User: The target is a GIY-YIG domain-containing protein from the Parcubacteria group.

Target sequence: MFYTYLLKSQKHNWHYIGSTTDLRERLLTHNAGKVKSTKAYKPFYLIYYEAYPTYSLARKRGLEFKKNSQQKEILFFRLGIK

Starting minibinder sequence: MSEQEEQLALIELAEKLFKKMLKKNKKNKKGTEKITFSFFDGFEVELEPDGDVLYVIIRKKED

A model of the two together, with the target as the first chain:
Amino acid sequence: MFYTYLLKSQKHNWHYIGSTTDLRERLLTHNAGKVKSTKAYKPFYLIYYEAYPTYSLARKRGLEFKKNSQQKEILFFRLGIK
Amino acid sequence: MSEQEEQLALIELAEKLFKKMLKKNKKNKKGTEKITFSFFDGFEVELEPDGDVLYVIIRKKED
Repeated sequence: MFYTYLLKSQKHNWHYIGSTTDLRERLLTHNAGKVKSTKAYKPFYLIYYEAYPTYSLARKRGLEFKKNSQQKEILFFRLGIK
Repeated sequence: MSEQEEQLALIELAEKLFKKMLKKNKKNKKGTEKITFSFFDGFEVELEPDGDVLYVIIRKKED
């Protein structure tokens, strides 16, 4: 399975969307401060993810959230964020 | 157990549950079915399968 995921900073009002082939390894990598784009906001909770049968689908979904603010807003509303 | 260790464990459990649901869904017609469970003292997890895709919400318990 392949993953699109949403992290929330434990210490800031800040969220990150990513895609990965190994969700557990990726969460550890973010929390260890080894991801340049997120290290300033570590540590994180994993608050949402989607599991897909192909990486192409997971990556497409992650890009959709990053490029389409309405899709991200719909997700955040469902999760009670904001 | 740390909150990170709890989250790693819940990811693993959700994967196992989804594999079982995929086997079951090969025999049945599907709708969206949510499964909600508490995972340790720290988190509540909601699983929603939809065909070959799984949606997972993880809520930190504040209470």

Advisor: All structures and binding changes here are computed from modelled interfaces rather than measured.

User: What happens with Glu12Gln, Leu54Phe and Ile58Ala in the binder?

Advisor: The predicted effect is strongly negative, so the starting sequence remains the working design. Binder Ile58 sits in the third strand, pairing its backbone with target Ile47 and packing against Leu46, Ile47 and Tyr49. Alanine would remove much of that hydrophobic bulk. However, the mutant has no reliable placement on the target, and the changes at helix position 12 and strand position 54 may also contribute.

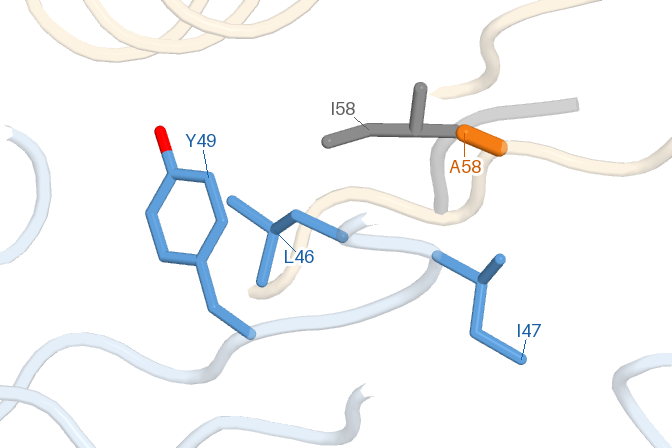
Ile58Ala is shown with the old side chain in gray, the new one in orange, and target Leu46, Ile47 and Tyr49 in blue. Dashes in these pictures mark polar contacts in a single prediction; the text follows the consensus of the predictions, so the two can differ.

User: What about Gln4Leu, Gln7Tyr and Glu15Met in the first helix?

Advisor: This mutant is predicted to bind far more weakly. The original residues hydrogen bond to target Asn31, the Leu46 backbone and Tyr3, respectively. More hydrophobic replacements may forfeit those bonds, though the new complex is too uncertain to confirm it.

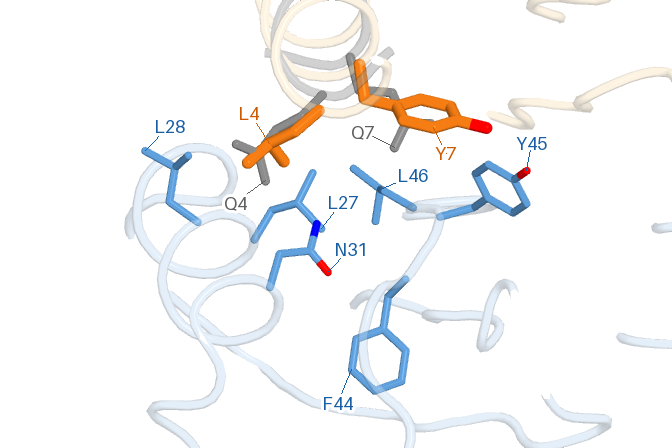
Gln7Tyr and Gln4Leu appear with target Leu28, Asn31, Tyr45 and Leu46.

User: How do Glu3Asp, Glu6Ile and Ala14Leu fare?

Advisor: The predicted effect is positive, and this mutant becomes the working design. Within the first helix, Asp3 keeps the hydrogen bond and packing with target Tyr45, position 6 still makes no lasting contact, and Leu14 only grazes target Tyr49, as alanine does. Elsewhere, binder Glu12 and Lys19 gain packing against target Arg24 and Met1. The helix may settle differently, but contacts at the mutated positions do not explain the gain.

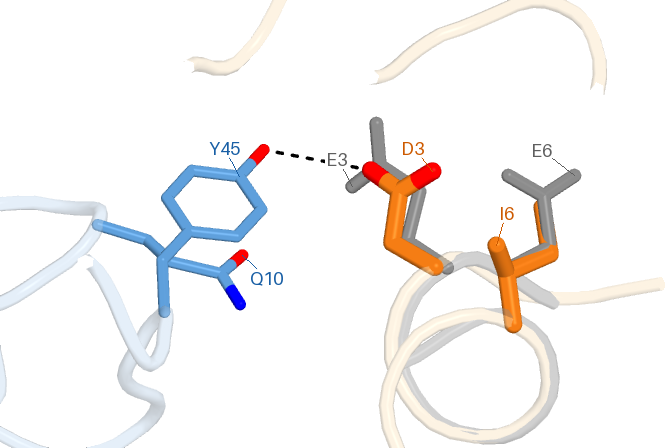
Glu3Asp and Glu6Ile are drawn with target Gln10 and Tyr45.

User: From there, what do Glu12Gln, Leu14Phe and Leu22Ser do?

Advisor: The mutant is inferior by the score. Neutral Gln12 still lies against target Arg24 but cannot keep glutamate's salt bridge, although binder Glu15 picks one up. Phe14 adds no real packing with target Tyr49, while binder positions 19 and 22 lose touch with target Met1. Any of these helix changes could matter.

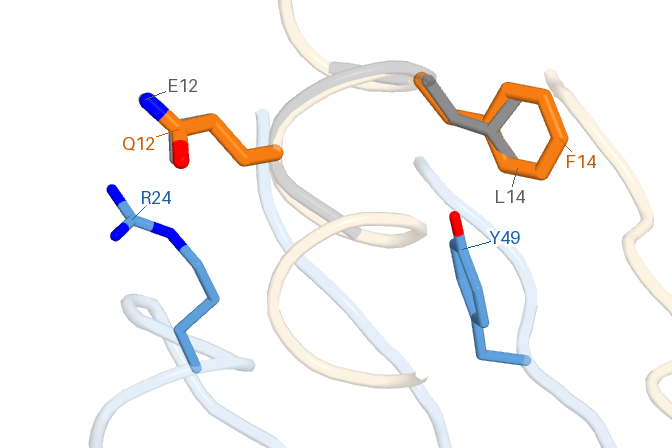
Glu12Gln and Leu14Phe are shown with target Arg24 and Tyr49.

User: And Gln4Tyr, Gln7Glu and Phe18Tyr?

Advisor: Predicted binding is much weaker. Tyr4 packs against target Leu28 and Asn31 but loses the hydrogen bond to Asn31. Glu7 preserves glutamine's contacts, and Tyr18 adds target Ala51 to its contact with Met1. Meanwhile, binder Asp3 leaves target Tyr45, binder Glu12 loses its salt bridge, and binder Glu15 approaches the similarly charged target Asp22. Disturbed polar interactions along the helix may outweigh the added packing.

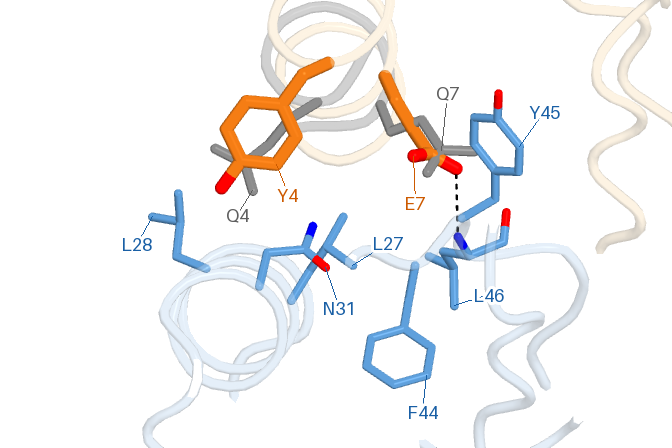
Gln7Glu and Gln4Tyr appear with target Leu28, Asn31, Tyr45 and Leu46.

User: What comes of Leu8Val, Leu54Val and Ile57Thr?

Advisor: The predicted effect is about neutral, and the working design stays. Helix residue Val8 still reaches target Arg24 and Leu28. In the third strand, Val54 keeps the backbone hydrogen bond to target Ala51, which needs no particular side chain. Thr57 holds target Leu79 but loses Tyr48, and binder Glu48 loses its salt bridge to target Arg78. These losses may be minor, or offset by binder Phe18 meeting target Tyr49.

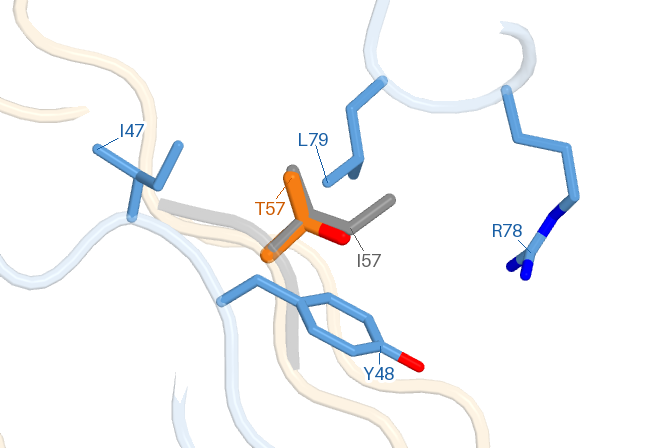
Ile57Thr is drawn with target Ile47, Tyr48, Arg78 and Leu79.

User: How about Gln4Met, Ile11Phe and Ile58Met?

Advisor: This mutant is predicted to bind more weakly. Met4 gives up the hydrogen bond to target Asn31. Helix residue Ile11 rests against target Leu23, Arg24 and Leu46, whereas the larger phenylalanine trades Leu46 for Tyr3 and Tyr49. Met58 keeps isoleucine's partners. The missing bond or an altered hydrophobic fit could be responsible.

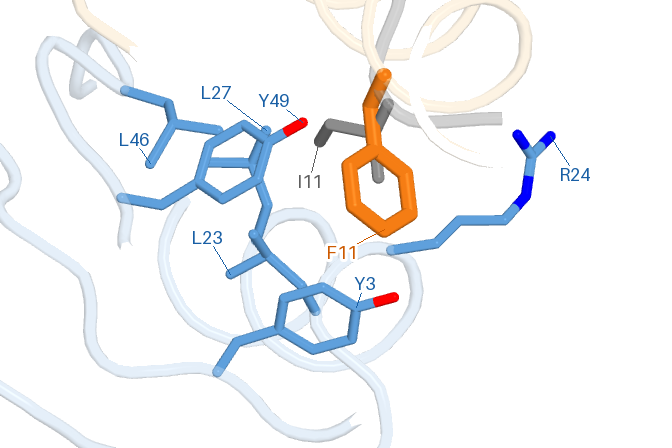
Ile11Phe is shown with target Tyr3, Leu23, Arg24, Leu46 and Tyr49.

User: What about Val56Ala, Ile57Phe and Lys60Thr in the third strand?

Advisor: Their predicted effect is negative. Ala56 retains its backbone bond and packing with target Tyr49, Phe57 adds target Arg78 to Tyr48 and Leu79, and Thr60 still meets target Tyr45. Binder Glu12 and Lys19 lose their packing while Leu14 gains some, so the contacts offer no clear explanation.

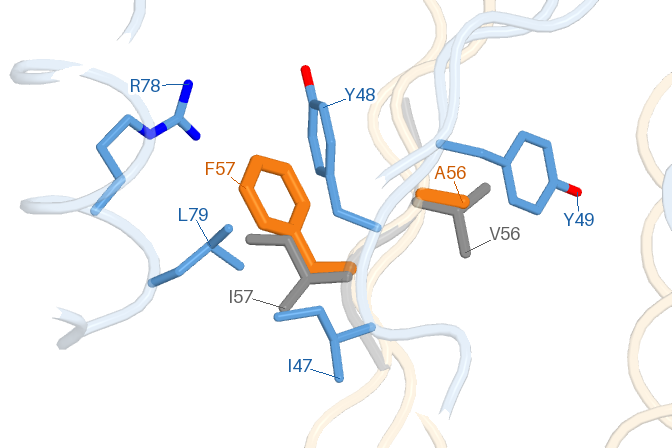
Ile57Phe and Val56Ala appear with target Tyr48, Tyr49, Arg78 and Leu79.

User: What do Gln7Phe, Leu54Lys and Lys60Met give?

Advisor: By the score, the mutant is far inferior. It has no dependable binding arrangement, so only the old contacts offer clues. Binder Gln7 and Lys60 both lie against target Tyr45, and Gln7 also hydrogen bonds to the target's Leu46 backbone. A phenylalanine side chain cannot make that bond, though the two strand mutations may share the blame.

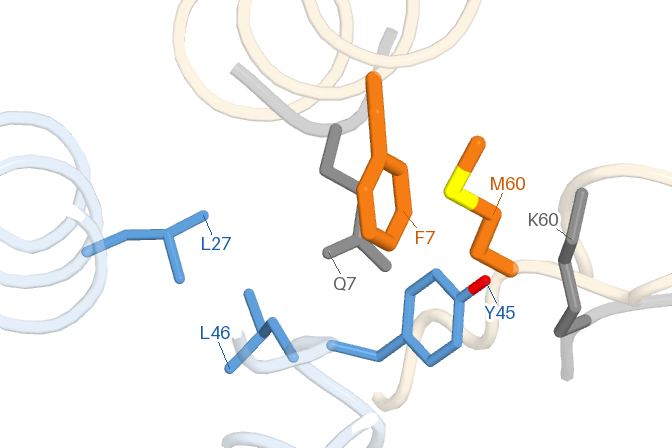
Gln7Phe and Lys60Met are overlaid on the working design's pose, with target Leu27, Tyr45 and Leu46.

User: And Leu8Lys, Leu54Phe and Ile58Phe?

Advisor: The predicted effect is large and negative. Both phenylalanines preserve the strand's backbone bonds, Phe58 keeps its packing partners, and Phe54 gains packing with target Met1 and Ala51. In the helix, however, Lys8 hardly reaches target Arg24 and Leu28, and binder Gln4 loses target Leu28 and Asn31. A positive charge plausibly suits this patch of leucine and arginine poorly, though the bulky rings could also shift the helix.

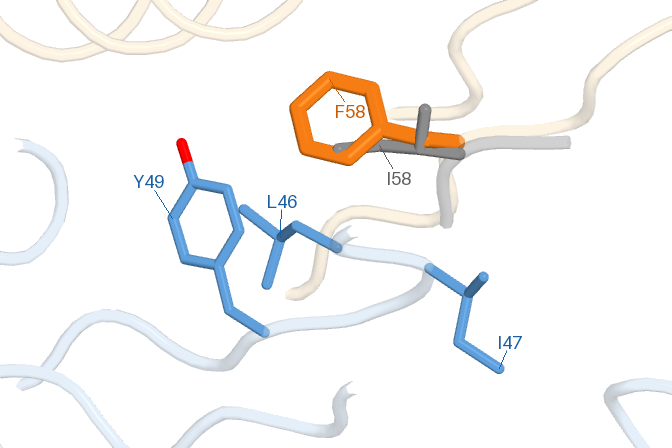
Ile58Phe is drawn with target Leu46, Ile47 and Tyr49.

User: How does the binder respond to Leu8Ala, Glu12Lys and Lys60Pro?

Advisor: It is predicted to bind more weakly. The short Ala8 keeps target Arg24 but no longer reaches Leu28, and binder Gln4 again loses its contacts. Lys12 replaces a salt bridge to target Arg24 with no stable contact, as expected of like charges. Pro60 still touches target Tyr45, although proline generally suits strands poorly.

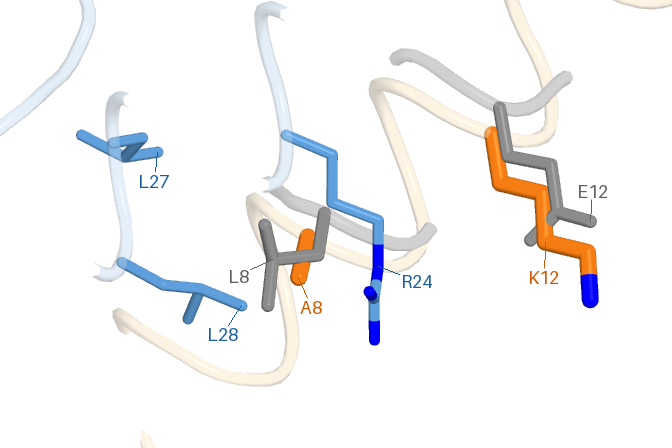
Leu8Ala and Glu12Lys are shown with target Arg24, Leu27 and Leu28.

User: What happens with Phe43Gln, Val53His and Ile57Leu?

Advisor: This combination is far inferior by the score. His53 still packs against target Tyr52, and Leu57 against target Tyr48 and Leu79. The clearest change is in the second strand, where Gln43 loses phenylalanine's contact with target Tyr45. Binder Ile58 also slips away from target Tyr49. The ring may support both the interface and the binder's fold, but its effect is not isolated.

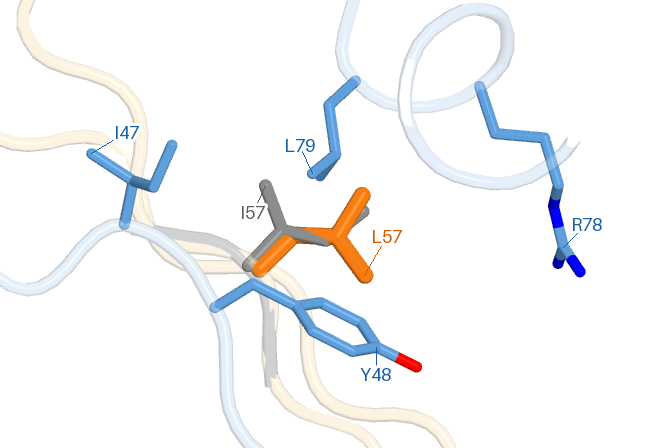
Ile57Leu appears with target Ile47, Tyr48, Arg78 and Leu79.

User: What about Ile11Arg, Asp52Gly and Ile57Leu?

Advisor: Much weaker binding is predicted, and no convincing complex emerges. Arginine would bring a charge to Ile11's spot against target Leu23 and Leu46, right beside the positive Arg24. Glycine would remove the loop side chain that rests on target Pro53. The charge mismatch is a plausible cause, but remains an inference.

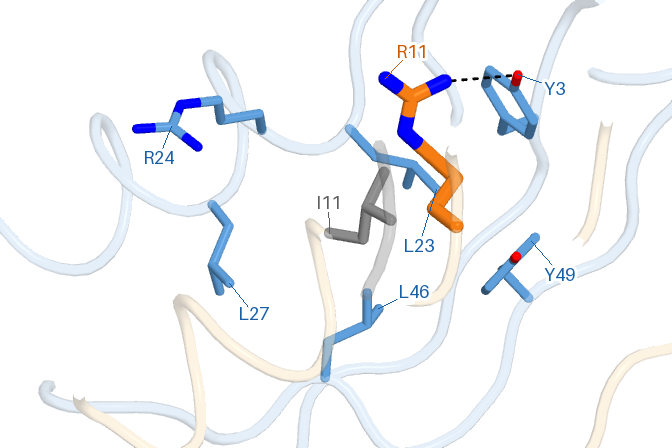
Ile11Arg is drawn with target Leu23, Arg24, Leu27 and Leu46.

User: How do Gln4Arg, Glu46Phe and Ile58Gln turn out?

Advisor: Their predicted effect is strongly negative. The mutant's position on the target is unresolved, but its chemistry suggests several costs. Arg4 may disrupt the bond to target Asn31, Phe46 cannot keep the second strand's salt bridge from that position to target Arg78, and Gln58 brings a polar amide to a hydrophobic patch.

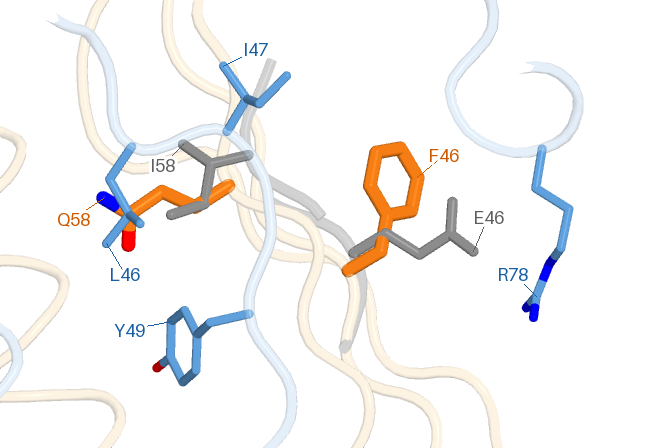
Ile58Gln and Glu46Phe are shown with target Leu46, Ile47, Tyr49 and Arg78.

User: And Gln7Trp, Glu12Trp and Lys34Glu?

Advisor: The mutant is predicted to bind far more weakly, with no trustworthy geometry to inspect. Bulky tryptophans replace the helix residues that bond to the target's Leu46 backbone and Arg24, so crowding and lost polar pairing are both possible. The binder's loop residue Lys34 only brushes target Arg78 beforehand.

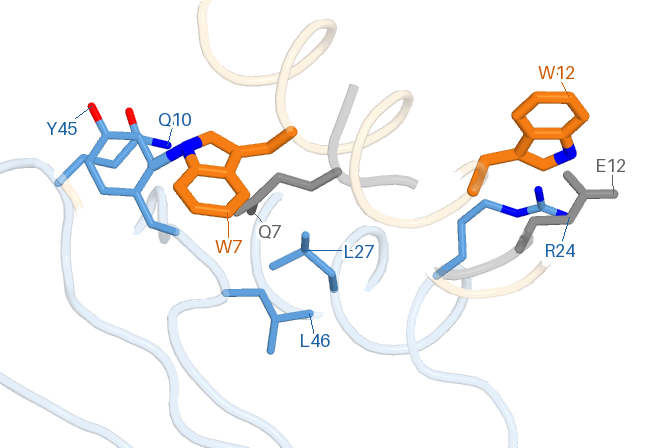
Gln7Trp and Glu12Trp appear with target Arg24, Tyr45 and Leu46.

User: What is the effect of Asp3Pro, Leu14Met and Asp52Leu?

Advisor: The result is inferior by the score. Pro3 stays against target Tyr45 but loses the hydrogen bond. Met14 remains at the fringe of target Tyr49, and Leu52 meets target Pro53 as aspartate does. The lost bond may matter, even though binder Glu15 gains packing with target Tyr3 and a salt bridge to Arg24.

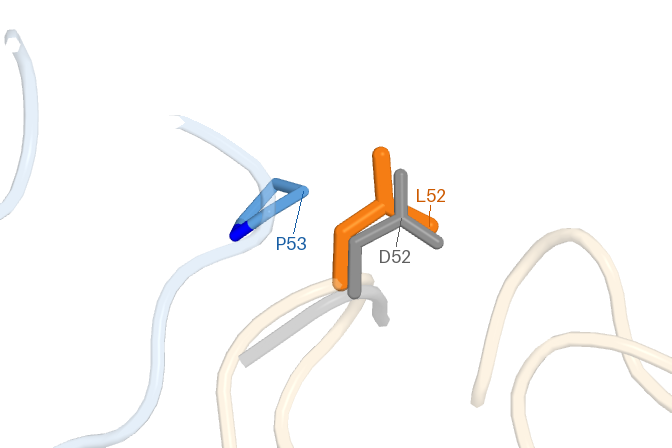
Asp52Leu is drawn with target Pro53.

User: What about Glu48Lys, Tyr55Phe and Ile57Leu?

Advisor: Predicted binding is essentially unchanged, so these mutations are not carried forward. In the second strand, Lys48 loses the salt bridge to target Arg78. In the third, Phe55 packs against target Glu50 without the hydroxyl, and Leu57 keeps target Leu79 while losing Tyr48. That salt bridge again looks dispensable, and Ile57Leu alone seems unlikely to explain the large drops in the earlier mutants containing it.

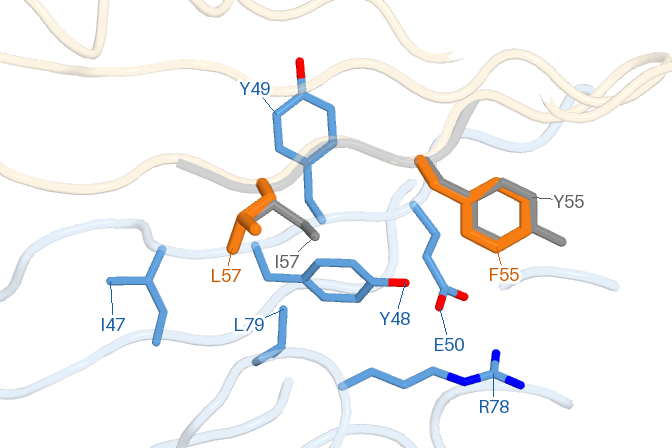
Ile57Leu and Tyr55Phe are shown with target Tyr48, Glu50, Arg78 and Leu79.

User: How do Phe18Glu, Glu44Asp and Leu54Val fare?

Advisor: This mutant is predicted to bind more tightly and becomes the working design. Where helix residue Phe18 leans on target Met1, Glu18 hydrogen bonds to target Tyr3 and Tyr49 and packs against Tyr49. A carboxylate is a good acceptor for tyrosine hydroxyls, which may explain the gain. Position 44 in the second strand still has no steady partner, and Val54 preserves the backbone bond to target Ala51. Binder Leu14 also gains packing with target Tyr49, while Glu15 gives up its bond to target Tyr3, and binder Gln4 and Lys19 lose packing with target Leu28 and Met1.

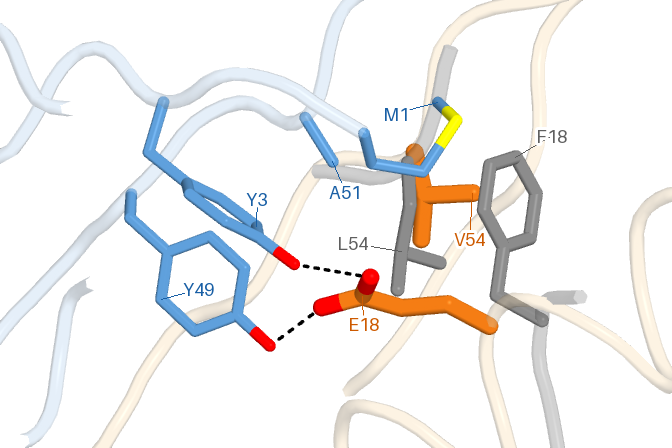
Phe18Glu and Leu54Val appear with target Met1, Tyr3, Tyr49 and Ala51.

User: What do Met1Pro, Glu18Phe and Val53Ile do to that binder?

Advisor: The predicted effect is negative, so the working design stands. Phe18 packs against target Tyr49 and Ala51 but cannot make the tyrosine hydrogen bonds. Binder position 1 stays off the interface, Ile53 keeps valine's contact with target Tyr52, and binder Ile58 gains packing with target Tyr49. The reversal supports a preference for glutamate at position 18, although other mutations accompany it in both directions.

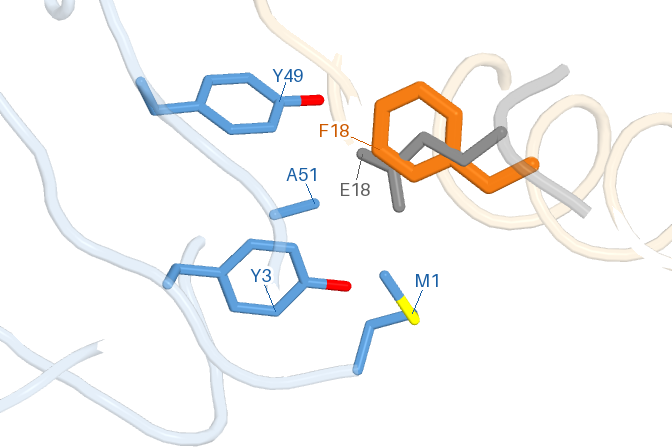
Glu18Phe is drawn with target Met1, Tyr3, Tyr49 and Ala51.

User: Which design is best overall?

Advisor: The best by prediction carries Glu3Asp, Glu6Ile, Ala14Leu, Phe18Glu, Glu44Asp and Leu54Val. It is superior to the start by the score, and its interface is modelled with confidence.

Final sequence: MSDQEIQLALIELLEKLEKKMLKKNKKNKKGTEKITFSFFDGFDVELEPDGDVVYVIIRKKED

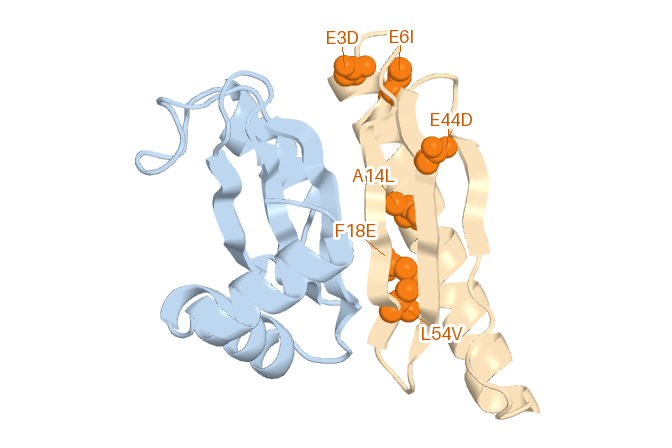
The whole final complex shows the target in pale blue and the binder in pale orange, with side chains that differ from the start as orange spheres.

User: What does this target want from a binder?

Advisor: The predictions favor a strand that pairs with the target's own, with a helix packed alongside. Because the mutations come in groups, individual preferences are inferred. Binder Val54, Val56 and Ile58 make backbone bonds to target Ala51, Tyr49 and Ile47. Medium-sized aliphatic side chains suit binder positions 8, 11 and 58, facing the surface around target Leu23, Leu28 and Leu46, while an aromatic ring at binder position 43 suits target Tyr45.

Around that core, the predictions favor specific polar partners: an acid at binder position 3 for target Tyr45, glutamines at 4 and 7 for target Asn31 and the Leu46 backbone, and glutamate at 18 for target Tyr3 and Tyr49. Binder position 48 appears tolerant, as do 54, 55 and 57 for modest changes. The predictions disfavor mutants with positive charges facing target Arg24, aromatic rings at binder position 7, or a small, polar or bulkier replacement for binder Ile58.